A tyrosine on a helix, with a leucine one turn along, marked the site on our target, a Rhodospirillales protein containing a transcription elongation factor GreA/GreB C-terminal domain. Our binder was an antibody Fv. All structures were modelled, and all binding effects were predicted from those models rather than measured.

Target sequence: MTEGADRPLIWIGRSDYGRLLRAAEWLAARAPEVSALLSGELVRAIVRSDGDLPPMLVRMSSRVLFRRADGMPLEWGELAYPDQPPGDGRVTVASPLGVALLGLREGARMPYVDADGTRRWLSVERVLPA

Starting design: VH: QVQLVQSGAEVKKPGASVKVSCKGSGYTIKYFNVHWVRQAPGQRLEWIGEIDPKNGETKYNQKFKGRVTLTVDISASTAYMELSSLRSEDTAVYYCARDLLVYILAIWGQGTLVTVSS VL: DVVMTQSPLSLPVTPGEPASISCRSSQSLDDNNLLRSVNWYLQKPGQSPQLLIYGNSVRKSGVPDRFSGSGSGTDFTLKISRVEAEDVGVYYCMQNSDDSFTFGQGTKVEIK

Co-folded model of the target and the binder:
């Protein structure tokens, strides 16, 4: 069970942080497992003013090129809030993958348990500006 | 609806122990930490500790370390607080509370009055 | 331990008027981690505490918008823009660091 011992630091912009907290609260009744994952990342995050964030950071609305695990195909996704429609190239933060991507820098690796229960090591290959 | 229902009032003598239960319903207990907080008559709220149901990991207020034990029975959806070597100053209402978000205590039990008297 | 000091401790109010409760921490709290900062609770007579505000200023869902929280560093404030009869009770601020969850003394709000 990956509990954060090997997890990289994450950064979240102040403009995103409040809305992410409200998303986690909304999820607590609807998808409690994902809410717990999201709030766990929010409690450990380094929060900064948007102008003070490090470069190449996965933020809300960032387009990210990533692999779910070594040997798996590269995927593009846009990190999205739960109220945004799925299936338009978006990766919802209301998912294990979306939570795992949140706040990572380009080049980071992140352990997570995928929706199917498989433990994976996500890698962030490129981050494009929102 | 999410609910925490606690065991009933207890009267104990000094030196005894008490074990208060907190049964959760309407949610999956393993995803949310359970906290214990007490309130002596006319006093402020005082945090006792918390337990992570997934792995049994606990954190205790230093004031109670050595006298308090927190446990969870996941199959019964019930958290327990045992406080030993009771003194009259331990007379209080004891609450369990569940996280809404990590460290944000939003769902509270009804409270359990524990009275310690000769 | 971080000590939380509330003022006033007693606050008689007239319905329809604003109310303000202050809370001061003995140490500066981290403005960048809202899950580890100041929460506000109301304990109505004979009831368990209920959460109003977390993260200094984030209103819990279902809490009326007449309640607002603000502050940073060592100084935090709960405001009620227009007090209603149902708002009576004892208000507590609380801070939630890794090894310390500490409550203020409480502020009793009552109708005068």
């Amino acid at each position: 069970m990956t509990e954060g011992a090997d997890r990289p630091l994450i950064w979240i912009g102040r403009s995103d942080y409040g809305r992410l907290l409200r998303a986690a609260e909304w999820l607590a009744a609807r998808a409690p497992e994902v809410s717990a994952l999201l709030s766990g990342e929010l409690v450990r995050a380094i929060v900064r003013s948007d102008g003070d964030l490090p470069p190449m950071l996965v933020r809300m609305s960032s387009r990210v090129l990533f692999r779910r695990a070594d040997g798996m195909p590269l995927e593009w996704g846009e990190l999205a809030y739960p109220d945004q429609p799925p299936g338009d190239g978006r990766v919802t933060v209301a998912s294990p993958l979306g939570v795992a991507l949140l706040g990572l820098r380009e080049g980071a690796r992140m352990p997570y348990v995928d929706a199917d229960g498989t433990r994976r090591w996500l890698s962030v290959e490129r981050v494009l500006p929102a | 609806q999410v609910q925490l229902v606690q065991s009933g009032a207890e009267v104990k003598k000094p030196g005894a122990s008490v074990k208060v239960s907190c049964k959760g319903s309407g949610y999956t207990i393993k995803y949310f930490n359970v906290h214990w907080v007490r309130q002596a008559p006319g006093q402020r709220l005082e945090w006792i500790g918390e337990i992570d149901p997934k792995n049994g990991e606990t954190k205790y207020n230093q004031k109670f370390k050595g006298r308090v034990t927190l446990t969870v029975d996941i199959s019964a959806s019930t958290a327990y607080m045992e406080l030993s070597s009771l003194r009259s100053e331990d007379t209080a209402v004891y609450y369990c509370a569940r996280d809404l978000l990590v460290y944000i205590l939003a769902i509270w039990g009804q409270g359990t009055l524990v009275t310690v008297s000769s | 331990d971080v000590v939380m000091t509330q003022s006033p401790l007693s606050l008689p109010v007239t319905p329809g008027e604003p109310a303000s409760i202050s809370c001061r921490s003995s140490q500066s709290l981290d403005d960048n981690n809202l899950l580890r900062s100041v929460n506000w609770y109301l304990q109505k007579p004979g009831q368990s505490p209920q959460l109003l505000i977390y993260g200094n200023s984030v209103r819990k869902s279902g809490v009326p918008d007449r309640f607002s929280g603000s502050g940073s560093g060592t100084d935090f404030t709960l405001k009620i823009s227009r007090v209603e009869a149902e708002d009576v009770g004892v208000y507590y601020c609380m801070q939630n660091s890794d090894d310390s969850f500490t409550f203020g003394q409480g502020t009793k709000v009552e109708i005068k």

Binder residues carry a VH or VL label and are numbered sequentially along each chain; unlabelled residues are the target's.

That tyrosine, Y17, initially formed hydrogen bonds with VL N33 and the backbone of VL L34, both in CDR-L1. Nearby, VL L35 rested against L21, L42 and V43. CDR-H3 covered A24, E25, S39 and V43, while CDR-H1 reached P32 and E33.

## Mutant 1

We began with VL N32S, VL K60A and VL D98Y, a combination computed to be strongly unfavorable. VL N32 had hydrogen-bonded to R14 and touched V47, while the other two positions had made little or no contact. The mutant could not be placed reliably, leaving the cause unclear, and the starting design stayed.

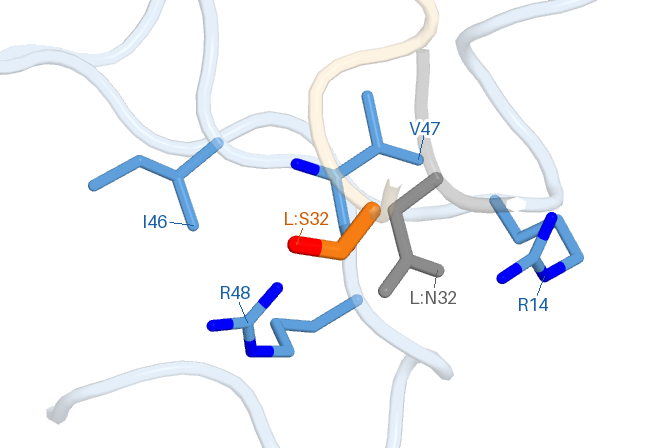
VL N32S overlaid on the earlier pose near R14 and V47, with the old side chain gray, the new one orange and target residues blue. Dashes in these pictures mark polar contacts in a single prediction; the text counts only contacts that most of the models share.

## Mutant 2

Pairing VL L34P with VL V58F was computed to be favorable. Proline has no backbone NH to donate, and VL P34 lost the hydrogen bond to Y17 but still packed against it, trading L21 for V47. In CDR-L2, VL V58 had only grazed L21 and R22, whereas phenylalanine lay against G18 and L21. Glycine's lack of a side chain plausibly left room for the ring.

Elsewhere, VL N33 gained a hydrogen bond to the L42 backbone and VL N32 lost its bond to R14. Both edits were carried forward, their separate contributions unknown.

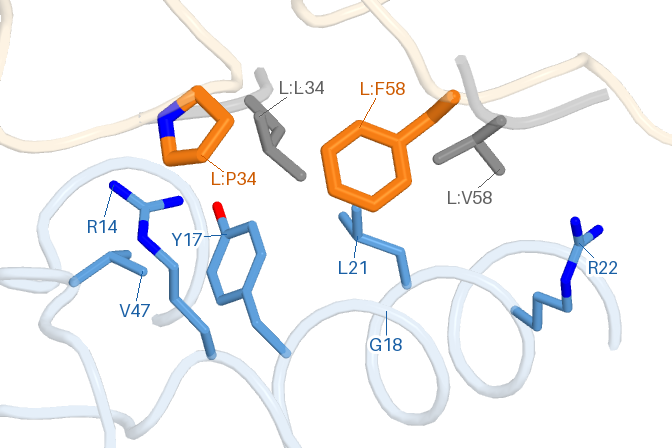
VL L34P and VL V58F beside Y17, G18, L21 and V47.

## Mutant 3

Next came VL N32A, VL N33L, VL L35I and VL R59W, together computed to be unfavorable. VL N33 had hydrogen-bonded to Y17 and the backbones of L42, V43 and A45. Leucine's side chain cannot do that, and it merely brushed V43. VL A32 also let go of I46 and V47. Those losses probably outweighed the packing of VL I35 on Y17, L21 and V43, while VL W59 hardly reached E25. None of the edits was kept.

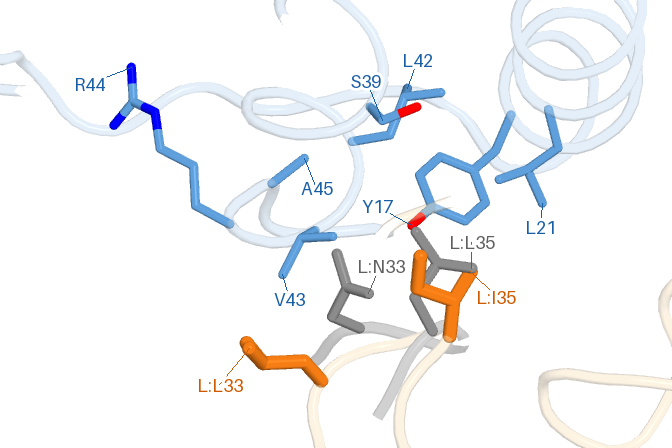
VL L35I and VL N33L among Y17, L21, L42 and V43.

## Mutant 4

VH L101E with VL N33I was computed to be far less favorable than the best design so far. No dependable pose emerged, but chemistry suggested two liabilities: a charge where leucine had packed against A24 and S39, and the loss of asparagine's hydrogen-bonding amide.

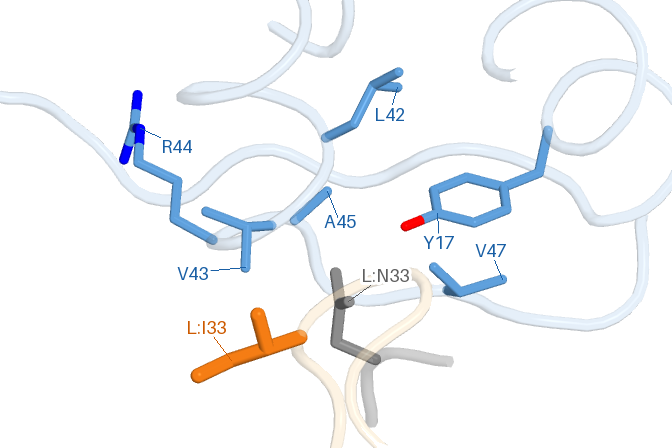
VL N33I superimposed on the earlier pose, near Y17, L42, V43 and A45.

## Mutant 5

The trio VL L35V, VL R36Y and VL S61T was computed to be highly unfavorable. A shorter valine may have fallen short of L21, L42 and V43. However, VL R36 had also leaned on V43, and the VL S61 backbone had bonded to E25. Without a trustworthy pose, the fate of those contacts remained unknown.

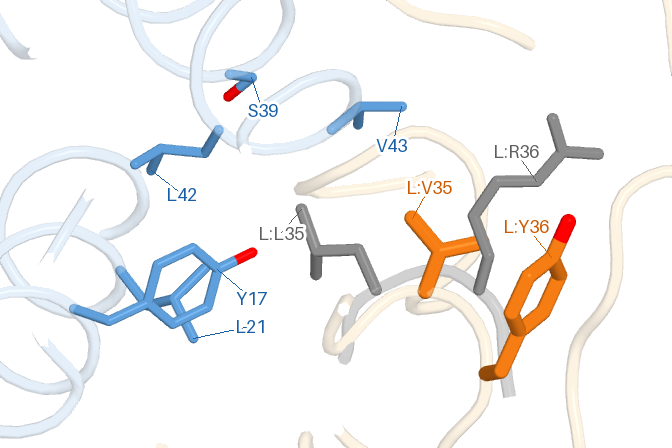
VL L35V and VL R36Y with L21, L42 and V43.

## Mutant 6

For VH V102L plus VL F58S, the effect was computed to be strongly unfavorable. VH V102 had sat against S39 and V43, and VL F58 against G18 and L21. Leucine might have crowded the first spot and serine uncovered the second, though the mutant's placement was too uncertain to tell.

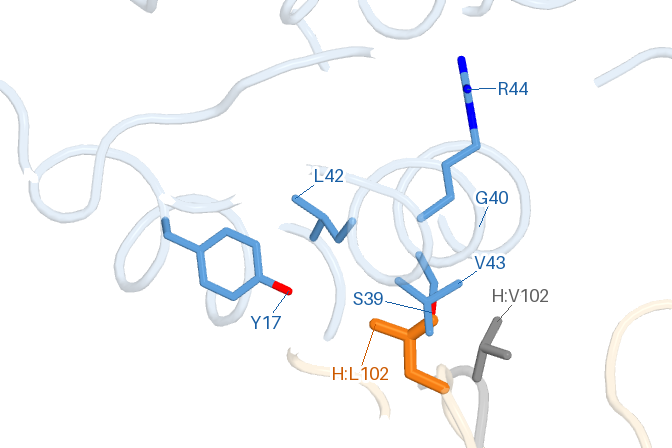
VH V102L laid onto the earlier pose beside S39, G40 and V43.

## Mutant 7

Combining VH F32Y, VL L35V, VL R36G and VL R59K was computed to be very unfavorable. Two neighbors that had packed on V43 shrank at once, perhaps costing hydrophobic contact, and the ring against A28 and P32 acquired a hydroxyl. No reliable complex was available to check either effect.

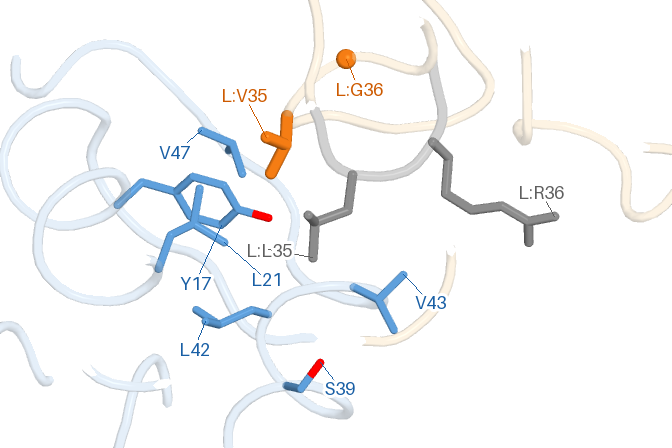
VL L35V and VL R36G overlaid on the earlier pose near L21 and V43.

## Mutant 8

VH F32Y, VL N33V, VL F58W and VL S61H were together computed to be sharply unfavorable. Valine could not supply the side-chain hydrogen bonds of VL N33, and tryptophan added bulk to the position facing G18 and L21. With the pose unresolved, these were only suspects. Mutant 2 remained the best design so far.

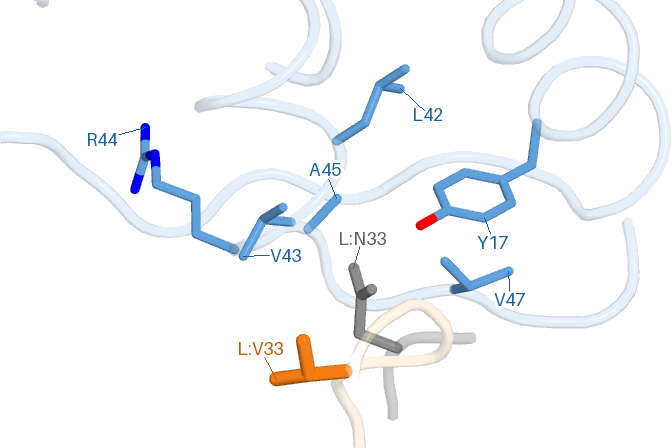
VL N33V with Y17, L42, V43 and A45.

## Mutant 9

The set VH V34L, VH L101F, VH V102G and VH I104V was computed to be favorable. In CDR-H3, VH F101 kept leucine's contacts with A24 and S39 and also reached L21. VH G102 gave up valine's hold on S39 and V43, and the other two positions made no lasting contact before or after.

Meanwhile, VL L35 exchanged L42 for Y17. Perhaps the flexible glycine helped the larger ring settle onto hydrophobic surface, although no edit was tested alone. All four were carried forward.

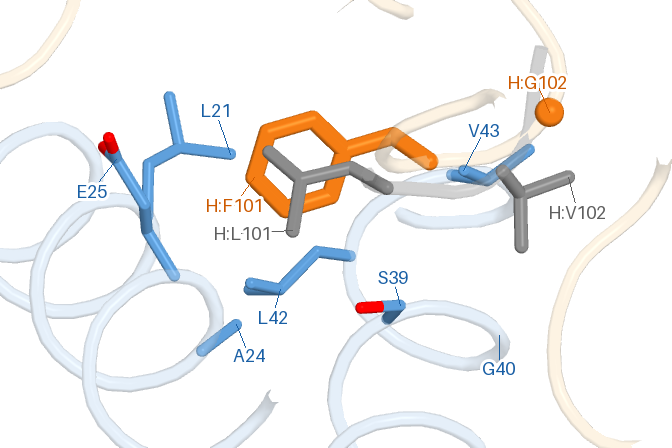
VH L101F and VH V102G near L21, A24, S39 and V43.

## Mutant 10

Adding VH N55D and VL N32S was computed to be unfavorable. VL N32 had packed on I46, paired backbones with V47 and hydrogen-bonded to R48; serine only skimmed A45. Next door, VL N33 lost its bonds to Y17 and L42, suggesting a loosened loop. VH position 55 had no steady contact in either form, though its new charge could have mattered. Both edits were dropped.

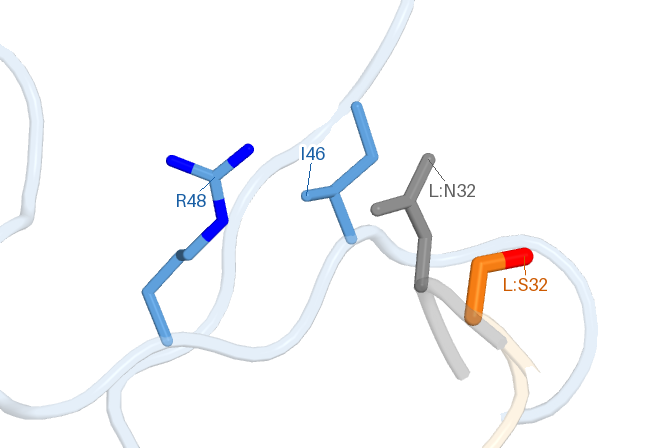
VL N32S beside I46 and R48.

## Mutant 11

With VH F32D, VH F101I and VL N32R, the change was computed to be heavily unfavorable. The antibody moved to a different surface, where VH I101 met R67 and L74, and VL R32 formed a salt bridge with E78 but lay near the like-charged R90. VH D32 found no steady partner. Removing the rings that had covered A28, P32 and L21 may have undermined the original pose.

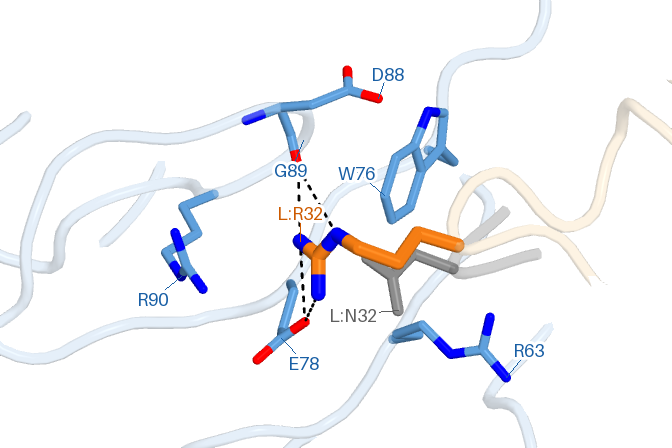
VL N32R near R63, W76, E78 and R90, with the old binder laid onto the new pose.

## Mutant 12

Then came VH Y31F, VH Y103I and VL N32S, jointly computed to be favorable. VH F31 held P32 and E33 but lost A36, and VH I103 packed on V43 as tyrosine had. This time VL S32 preserved the I46 contact and the backbone bond to V47, losing only R48, so serine's fit seemed to depend on its companions.

The contacts did not explain the gain, although less polar side chains may have suited P32 and V43. This became the best design so far.

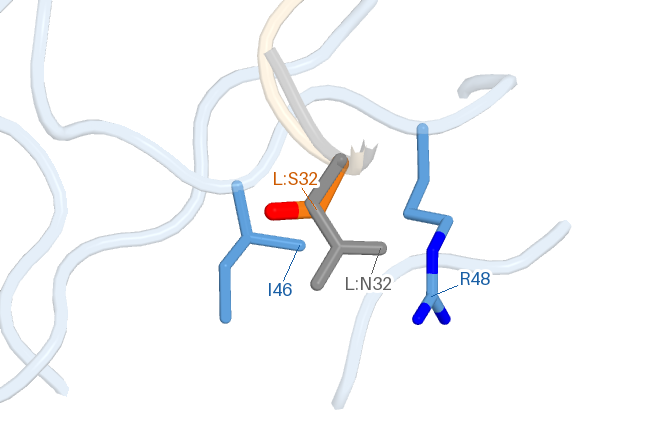
VL N32S alongside I46 and R48.

## Mutant 13

VH F31Y, VL F58Y and VL K60A were computed to be roughly neutral as a group. VH Y31 regained A36, VL Y58 kept Y17 and L21 but lost G18, and VL A60 gave up lysine's salt bridge with E25. The effects were either small or offsetting, and the edits were not adopted.

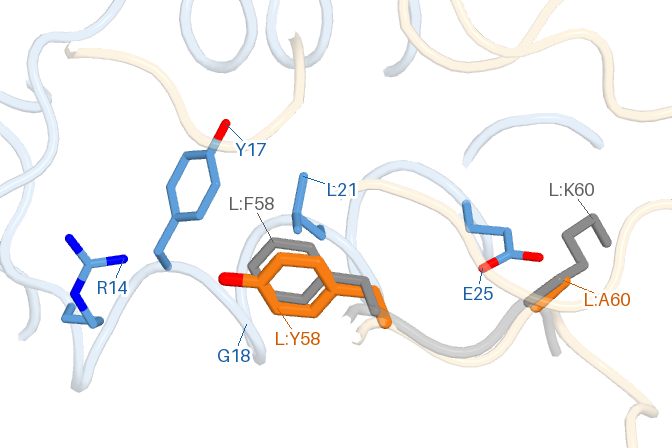
VL F58Y and VL K60A with Y17, G18, L21 and E25.

## Mutant 14

Introducing VH F101Q, VL S32L and VL P34G was computed to be strongly unfavorable. A polar amide replaced the ring against L21 and S39, and flexible glycine replaced the proline against Y17 and V47, beside a bulkier leucine. Packing and loop shape may both have suffered, but modelling produced no convincing pose.

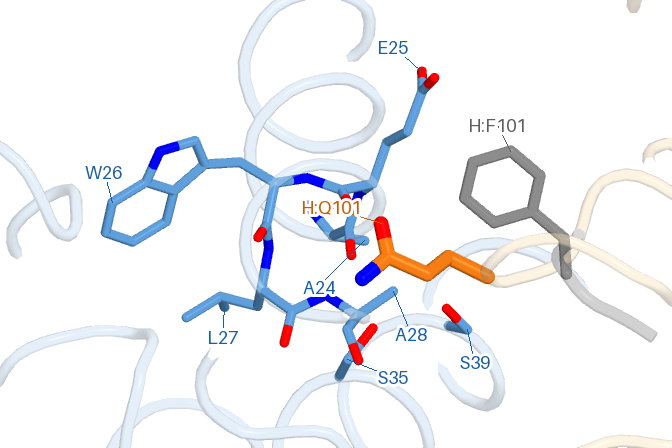
VH F101Q superimposed on the earlier pose near A24, A28 and S39.

## Mutant 15

VH F101A, VL S32G and VL S61T made a combination computed to be highly unfavorable. Alanine was probably too small to span L21 and S39, and glycine may have loosened the backbone pairing with V47. VL S61 had scarcely touched E25. The binding arrangement was again uncertain, and the edits were discarded.

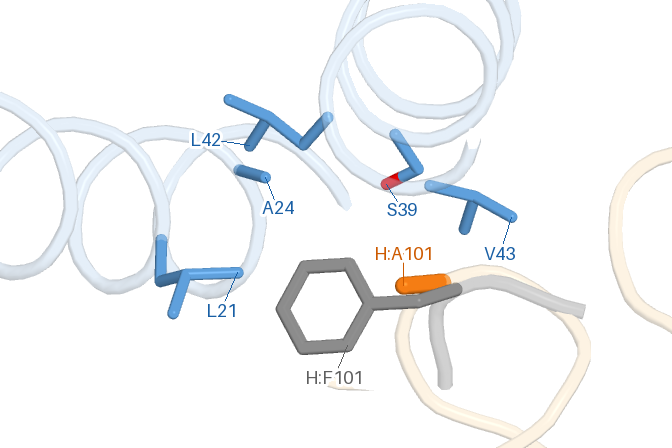
VH F101A with L21, A24 and S39.

## What the predictions favored

The best design overall was mutant 12, which included the edits of mutants 2 and 9. It was computed to be far more favorable than the start, with a confidently modelled interface.

Final design: VH: QVQLVQSGAEVKKPGASVKVSCKGSGYTIKFFNLHWVRQAPGQRLEWIGEIDPKNGETKYNQKFKGRVTLTVDISASTAYMELSSLRSEDTAVYYCARDLFGIVLAIWGQGTLVTVSS VL: DVVMTQSPLSLPVTPGEPASISCRSSQSLDDSNPLRSVNWYLQKPGQSPQLLIYGNSFRKSGVPDRFSGSGSGTDFTLKISRVEAEDVGVYYCMQNSDDSFTFGQGTKVEIK

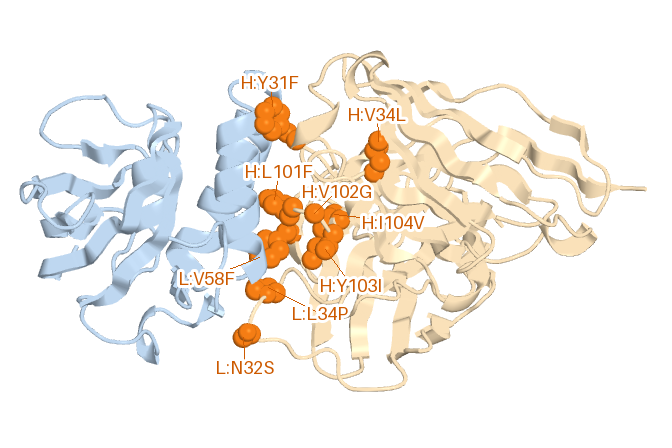
The whole final complex, with the target pale blue, the binder pale orange and side chains that differ from the start as orange spheres.

The predictions favored hydrophobic cover over Y17, G18, L21 and V43, supplied by phenylalanines at VL 58 and VH 101, proline at VL 34, leucine at VL 35 and isoleucine at VH 103. Rings at VH 31 and VH 32 extended that cover to A28, P32 and E33. Alongside it, they favored asparagine at VL 33, bonding to Y17 and the target backbone, and serine or asparagine at VL 32, pairing with V47. The salt bridge from VL K60 to E25 appeared dispensable in the combination that tested its loss.

Because edits always came in groups, the warnings remained inferences. The predictions went against designs that made VL 33 hydrophobic, shortened VL 35 to valine, put serine at VL 58, or placed a small, polar or charged side chain at VH 101.